A single cysteine, followed in its loop by a proline, marks a site otherwise built mostly from helices bearing greasy and charged side chains. The target is a UPF0033 domain-containing protein from Alphaproteobacteria, possibly just one domain of it, and the binder is an antibody Fv. Structures and binding changes alike are computed, not measured, and reflect how a model judges each variant's interface.

Target sequence: MIEEHDFIGLKCPLPVLKAKRVLKNLIKGKKVTFISDDPASPIDFTHFSENEGYEISIKSTSKGIHYFTMYKNET

Starting heavy and light chains: VH: EVQLVESGGGLVQPGRSLRLSCTTSGFTFSDYLISWFRQAPGKGLEWVGFIWPKFKGNTAEYAAFVKGRFTISRDDSRSIAYLQMTSLKPEDTAVYYCSRIGYYDLYPDYWGQGTLVTVSS VL: DILMTQTPLSLSVTPGQPASISCKSSQSFLERYGFEELYWYLQKPGQSPQLLIYEVSNRFSGVPERFSGSGSGTDFTLKIRRVEAEDVGVYYCMQSNLVPYTFGQGTKVEIK

In silico complex, binder last:
Amino acid sequence: MIEEHDFIGLKCPLPVLKAKRVLKNLIKGKKVTFISDDPASPIDFTHFSENEGYEISIKSTSKGIHYFTMYKNET
Amino acid sequence: EVQLVESGGGLVQPGRSLRLSCTTSGFTFSDYLISWFRQAPGKGLEWVGFIWPKFKGNTAEYAAFVKGRFTISRDDSRSIAYLQMTSLKPEDTAVYYCSRIGYYDLYPDYWGQGTLVTVSS
Amino acid sequence: DILMTQTPLSLSVTPGQPASISCKSSQSFLERYGFEELYWYLQKPGQSPQLLIYEVSNRFSGVPERFSGSGSGTDFTLKIRRVEAEDVGVYYCMQSNLVPYTFGQGTKVEIK
Repeated sequence: MIEEHDFIGLKCPLPVLKAKRVLKNLIKGKKVTFISDDPASPIDFTHFSENEGYEISIKSTSKGIHYFTMYKNET
Repeated sequence: EVQLVESGGGLVQPGRSLRLSCTTSGFTFSDYLISWFRQAPGKGLEWVGFIWPKFKGNTAEYAAFVKGRFTISRDDSRSIAYLQMTSLKPEDTAVYYCSRIGYYDLYPDYWGQGTLVTVSS
Repeated sequence: DILMTQTPLSLSVTPGQPASISCKSSQSFLERYGFEELYWYLQKPGQSPQLLIYEVSNRFSGVPERFSGSGSGTDFTLKIRRVEAEDVGVYYCMQSNLVPYTFGQGTKVEIK
């Protein structure tokens, strides 16, 4: 099961800030999905994942809804 | 070690302009917001505004009382932030602080020592 | 704008005794998927503010264990278990959930 967090309506950097707090306690290898409609979120989440070493998969709809699935490899 | 140092304060007449500098060291400046706060003599802390980090386009946000009179900017090559103040009023008299804010944390963690601006005839 | 109201505004404490400071917000910060953006700062006499507590209850690096934060919704508390002489100054709560960032009025803590 992939845990989901709905951040639709939040503006940058709140979606990625809230995601950081969720990910802080995440068990390594477990996946979580964050949902945002902020146009800045793909940049924010990509930048955050690179800085903090998370794997990230991004899916976006034609209506501007972004799904960020993230996890950290077991190391 | 993280350091921020404000400079450029002084005594100015109402209606005049002044530019404050926030000189920083000990961290990757381009990754941080720089925020300005002020404290009138004997009063509490008040947020003035901040400037977003480089990867967000270096735009700034301001408190309502600024009303277009102040401009926050940054020079990432020199690790310096600026507060350009114009149309100064006596109520702008305060110690001005700069502080850094992590983009993913949104709180001031380290502060400078402050620079006094006095607006008086 | 979110109004932050601190009580008391002044507090005189015998050394070694506890102190408690309340901070109330005009709007709830309760979030389904995150923590409240509520922080505590200390401004010692003649100094700039320094961060004590971030995200309601987490001590910042180097902050003694005698400091603790708690609360949720609109009601937040900073406690000092055993006040020491070095704890003198003005304590502020701050929120960064919404721009503009706002502070409480400050609580002056003194040793009597």

Numbering runs sequentially along each chain, not by an antibody scheme. The starting design, which the model cannot dock with confidence, is the current lead until a variant displaces it.

What happens when heavy Y104F removes a hydroxyl from CDR-H3? With the docking uncertain, the tyrosine has no known partners. The variant is predicted to bind more weakly and is set aside. Its placement is just as uncertain, so contacts offer no explanation.

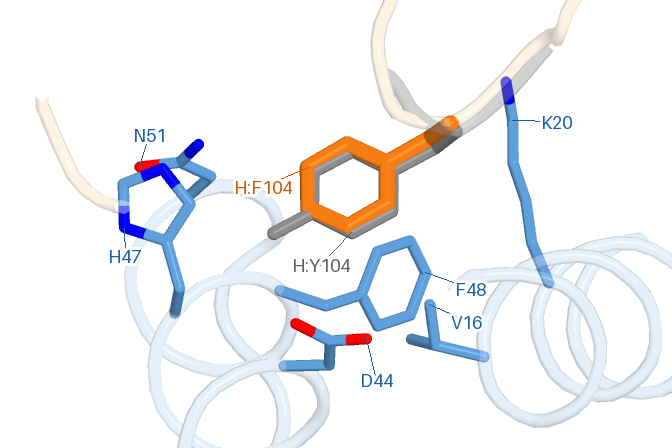
Heavy Y104F is shown by target V16, H47 and F48, with the old side chain gray, the new one orange and target residues blue. In every panel, a dashed line is a polar contact in that particular model; the discussion ignores those that don't recur across predictions.

How does heavy D31E + heavy F55L + light F35Y fare? These mutations lengthen an acid, trade a ring for a branched chain and add a hydroxyl, all where no contacts are yet known. The combination is predicted to be damaging. It remains unplaced, and no single mutation can be blamed.

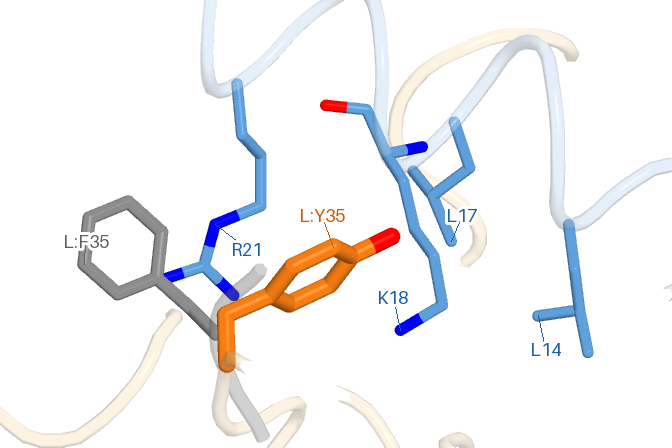
Light F35Y is shown with target L14, L17, K18 and R21.

What about light E37F, which replaces a CDR-L1 acid of unknown contacts with an aromatic ring? This is predicted to be advantageous, and it becomes the current lead. The complex now takes a definite shape, with light F37 against target L14 and L17. Covering these leucines with a nonpolar surface plausibly helps the antibody settle.

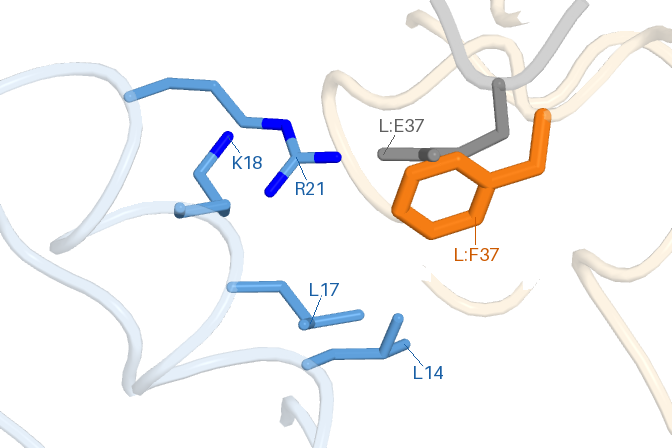
Light E37F is shown with target L14, L17, K18 and R21.

Where does heavy D105P + light G34H + light F37W take the design? Heavy D105 forms a salt bridge with target K20, light G34 grazes target K18, and light F37 covers the two leucines. Predicted binding is far worse, and the docking becomes uncertain again. Losing the charge, constraining two loops or crowding the leucines could each contribute.

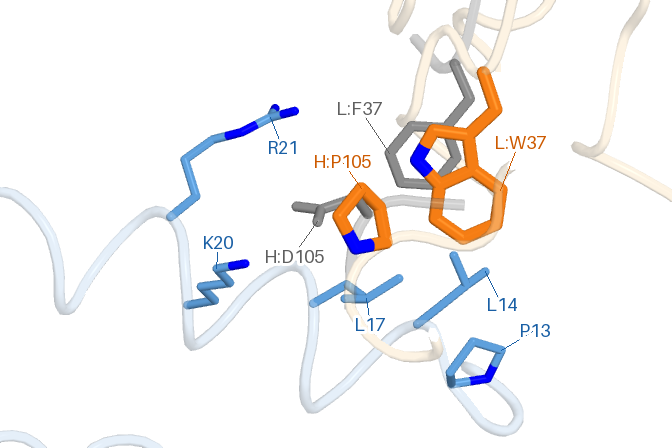
Light F37W and heavy D105P are shown with target P13, L14, L17, K20 and R21.

What comes of heavy D31G + light G34P + light F35T? Heavy D31, in CDR-H1, brushes target H47 and N51, light G34 skims target K18, and light F35 rests on target L17, K18 and R21. The variant is predicted to bind worse and has no reliable placement. Threonine may be too small to cover that surface, or proline may distort CDR-L1.

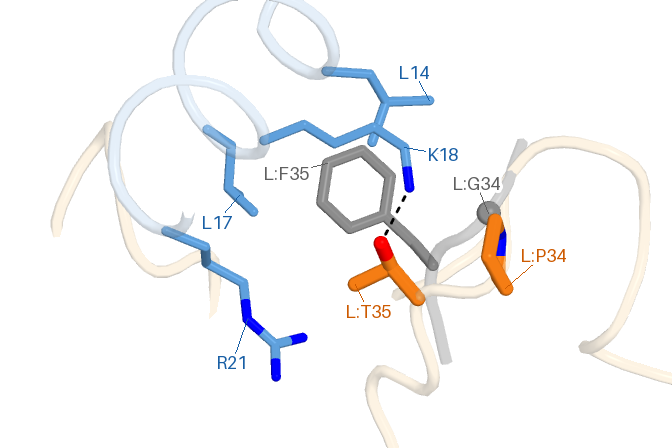
Light F35T and light G34P are shown with target L14, L17, K18 and R21.

How does the interface respond to heavy W52L + heavy K56W + heavy D105E? In CDR-H2, heavy W52 lies against target P13 and heavy K56 pairs with target D44, while heavy D105 pairs with target K20. Weaker binding is predicted, with no dependable docking. Tryptophan cannot replace the lysine's charge, which is one possible cause among three.

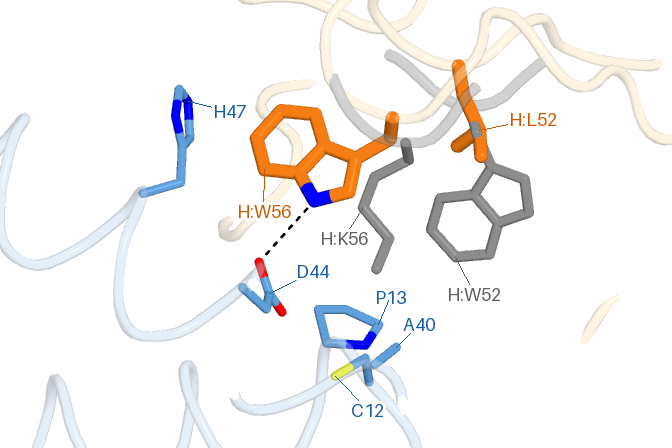
Heavy K56W and heavy W52L are shown with target C12, P13, A40, D44 and H47.

What follows from heavy D31Q + heavy F55S + heavy Y104I? Heavy D31 is peripheral, and heavy F55 leans on target H47. Heavy Y104 nestles among target V16, H47 and F48, hydrogen bonding to H47, to the F48 backbone and, through its own backbone, to target R21. The set is predicted to be severely damaging, and the model cannot place it. Removing two rings around the same histidine is a likely reason.

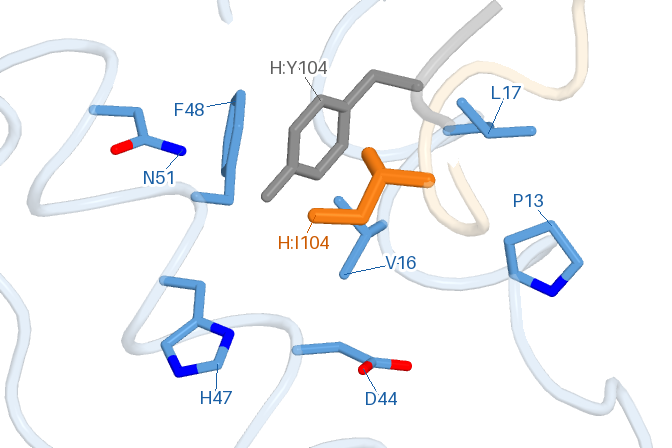
Heavy Y104I is shown with target V16, L17, D44, H47 and F48.

What does light F35L do alone? The phenylalanine spans target L17, K18 and R21. The mutation is predicted to be tolerated, with binding about the same, and the current lead stays. Leucine still meets target K18 and R21, though not L17. Their long hydrocarbon stems apparently accept a nonpolar partner with or without a ring.

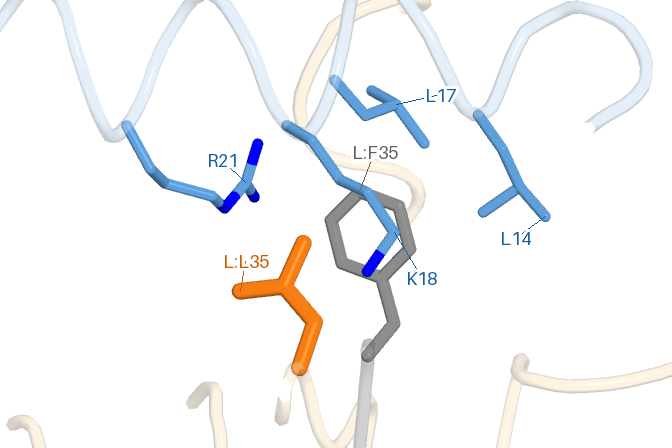
Light F35L is shown with target L14, L17, K18 and R21.

What is the effect of heavy F55R + heavy K56L + light N58D? The heavy residues hold target H47 and D44 respectively, while light N58, in CDR-L2, has no consistent partner. This variant is predicted to bind much more weakly and loses its defined position. Perhaps a positive charge moved one place along the loop replaces neither the ring nor the salt bridge.

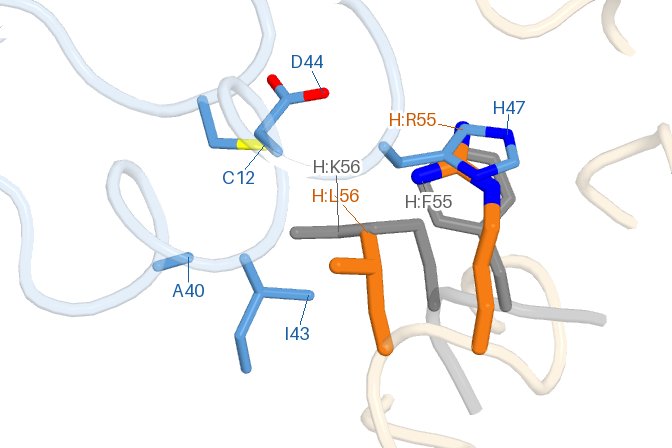
Heavy F55R and heavy K56L are shown with target A40, I43, D44 and H47.

And heavy K56A + heavy Y104W + light R32K? Heavy K56 bridges to target D44, heavy Y104 sits among target V16, H47 and F48, and light R32 just reaches target L10. The prediction is worse binding, with the docking unresolved. Alanine gives up the charge pair and tryptophan may be too bulky, but these effects cannot be separated.

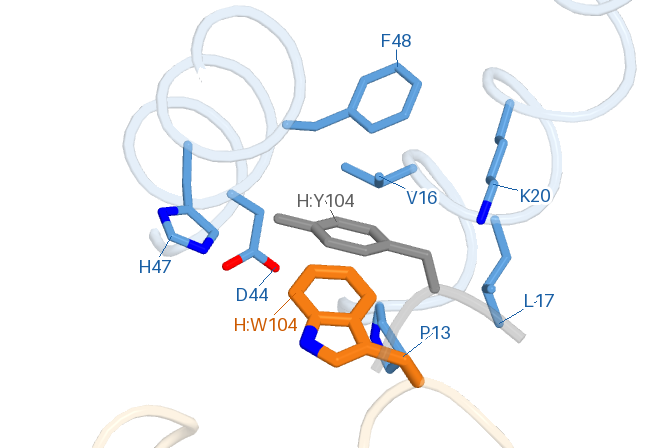
Heavy Y104W is shown with target V16, K20, D44, H47 and F48.

How about heavy D105L + heavy L106F + light F35P? Heavy D105 pairs with target K20, heavy L106 touches target P13 and L17, and light F35 covers target L17, K18 and R21. Together the mutations are predicted to be highly damaging, and no trustworthy complex emerges. Both loops that flank target L17 are altered at once, which may spoil their fit.

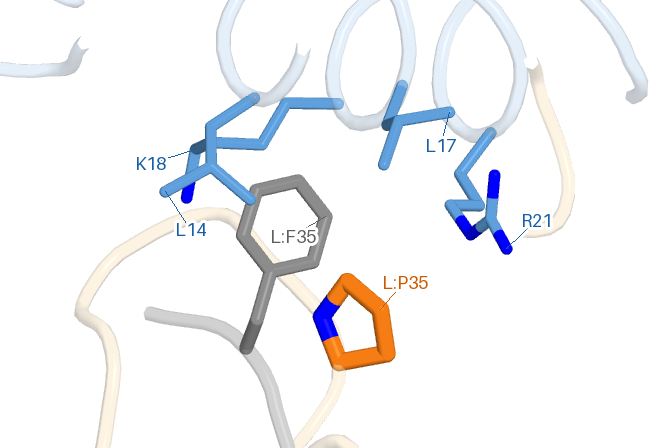
Light F35P is shown with target L14, L17, K18 and R21, the variant laid onto the earlier design's pose.

What if heavy Y104G removes that side chain altogether? The tyrosine supplies both hydrogen bonds and packing around target V16, H47 and F48. The variant is predicted to bind more weakly and cannot be docked reliably. Since this mutation stands alone, it shows that the position matters, probably because glycine leaves the space empty and loosens the loop.

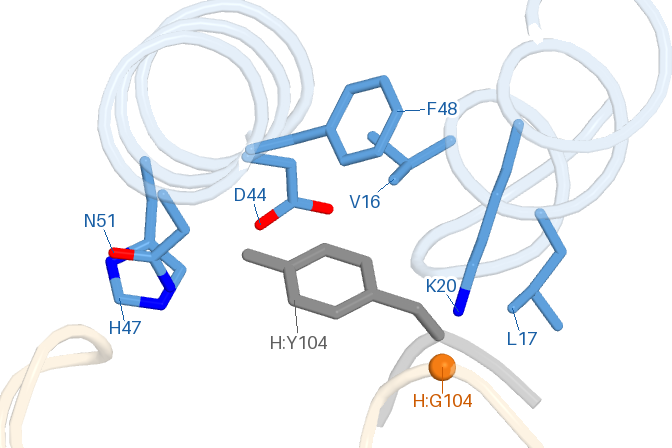
Heavy Y104G is shown with target V16, L17, K20, H47 and F48.

What results from heavy Y104F + light Y33F + light F35L? Heavy Y104 has the contacts just described, light Y33 touches target L14 and makes a backbone hydrogen bond to target K18, and light F35 spans target L17, K18 and R21. Tighter binding is predicted, and all three mutations enter the current lead.

Heavy F104 contacts target V16, L17, H47 and F48, and its backbone now bonds to target K20. Light F33 keeps target L14 without the hydrogen bond, light L35 keeps all three partners, and light F37 lets go of L14. Less polar side chains may suit these greasy patches. Yet heavy Y104F alone was unfavorable in the starting design and light F35L alone was neutral, so context or light Y33F may be decisive.

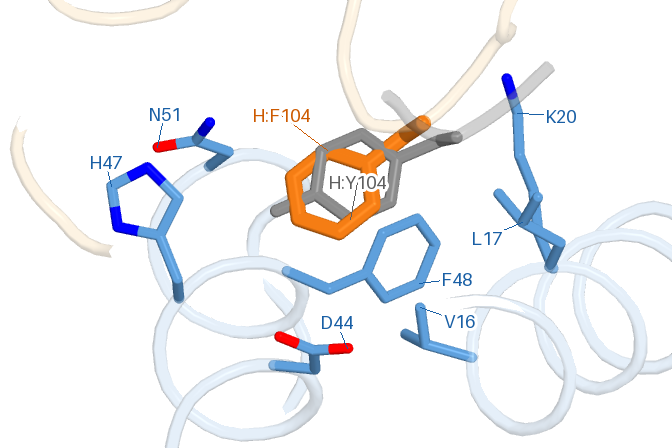
Heavy Y104F is shown with target V16, L17, K20, H47 and F48.

What do heavy W52Y + heavy Y107R + light F60Y bring? None of these positions holds a persistent target contact in the current lead. The variant is predicted to bind better, and its mutations are carried forward. The new residues make no lasting contacts either, and heavy D105 loses its salt bridge to target K20. The contacts do not explain this gain.

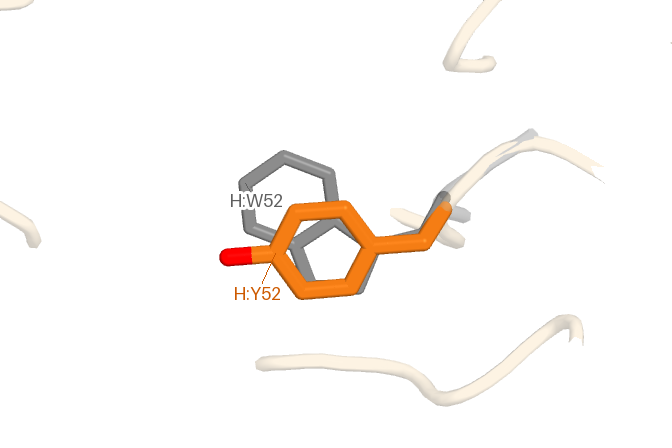
Heavy W52Y is shown, with no target residue close enough to be drawn.

How does heavy S30T + heavy F104Y + light L35F compare? Heavy S30 has no regular partner. Heavy F104 packs among target V16, H47 and F48 with a backbone bond to target K20, and light L35 covers target L17, K18 and R21. Predicted binding is far worse, so the current lead stands.

The tyrosine keeps those contacts, adds target L17 and hydrogen bonds to target H47 and the backbones of D44 and F48. Light F35 trades target L17 for L14. Extra hydrogen bonds need not pay for stripping water from a hydroxyl, but the contacts leave the loss unexplained, and any of the three mutations could contribute.

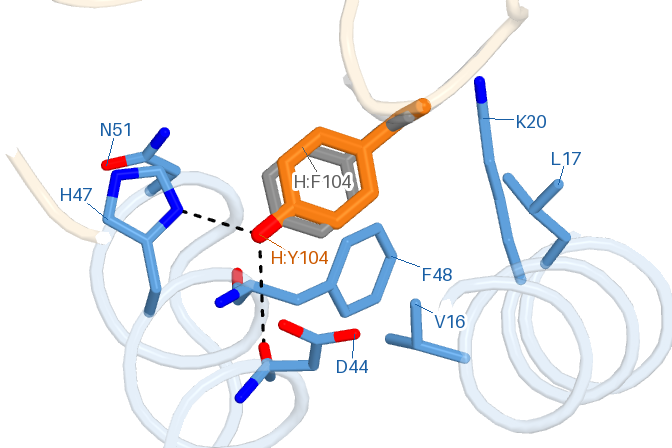
Heavy F104Y is shown with target V16, L17, K20, D44, H47 and F48.

What happens with light F37E + light L38I + light S96T? Light F37 now touches only target L17, while light L38 and light S96, the latter in CDR-L3, make no sustained contact. The combination is predicted to be advantageous and becomes the current lead.

Light E37 still lies against target L17 and adds a salt bridge to target R21, while the other two stay off the target. Heavy F104 gains target D44, and light L35 releases R21. The ring may have helped the earlier design settle, whereas in this context an acid can serve both leucine and arginine. No variant isolates that effect.

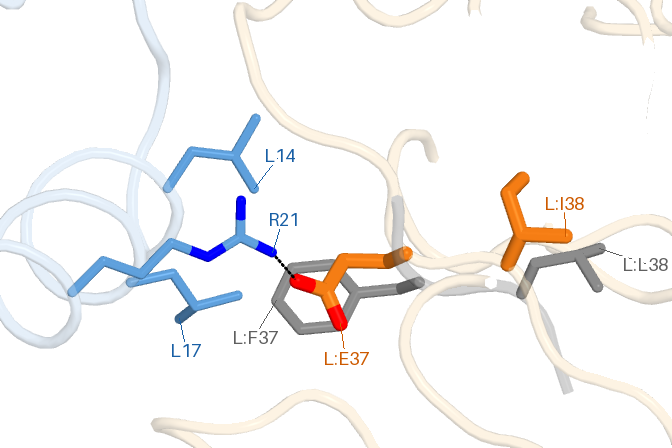
Light F37E and light L38I are shown with target L14, L17 and R21.

This variant is the best overall, with a confidently modelled interface and predicted binding far better than the start. It carries heavy W52Y + Y104F + Y107R and light Y33F + F35L + L38I + F60Y + S96T, with light E37 restored.

Final heavy and light chains: VH: EVQLVESGGGLVQPGRSLRLSCTTSGFTFSDYLISWFRQAPGKGLEWVGFIYPKFKGNTAEYAAFVKGRFTISRDDSRSIAYLQMTSLKPEDTAVYYCSRIGYFDLRPDYWGQGTLVTVSS VL: DILMTQTPLSLSVTPGQPASISCKSSQSFLERFGLEEIYWYLQKPGQSPQLLIYEVSNRYSGVPERFSGSGSGTDFTLKIRRVEAEDVGVYYCMQTNLVPYTFGQGTKVEIK

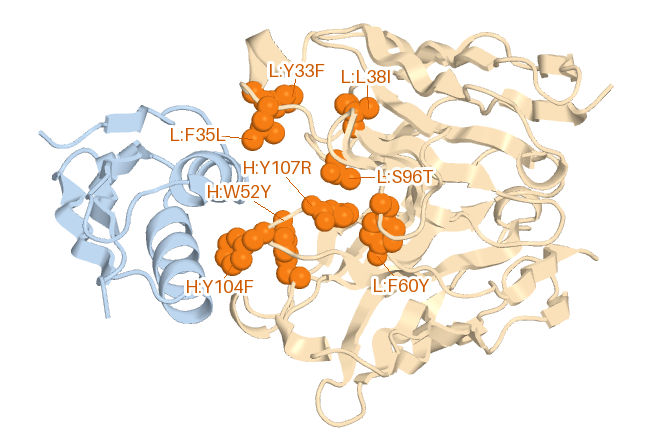
The whole final complex is shown, target pale blue and binder pale orange, with side chains that differ from the start as orange spheres.

For this target, the predictions favor a nonpolar center with matched charges around it. In CDR-H3, heavy F104 sets a ring among target V16, D44, H47 and F48 and bonds through its backbone to K20. Heavy L106 covers target P13 and L17, and heavy Y103 packs against target P13 and D44 while hydrogen bonding to the latter. In CDR-H2, heavy F55 offers a ring to target I43 and H47, and heavy K56 offers a positive charge to target D44.

On the light chain, nonpolar F33 covers target L14, nonpolar L35 covers target L17 and K18, and the acids E37 and E55 pair with target R21. Heavy Y103 and light E55 are never varied, so their roles rest on modelled contacts alone.

The predictions argue most directly against emptying heavy position 104. Replacing heavy F55 or K56 and putting proline into the contacting loops also fare poorly, though always alongside other mutations. Heavy Y104F and light F37E show that a side chain's predicted worth can depend on the rest of the design.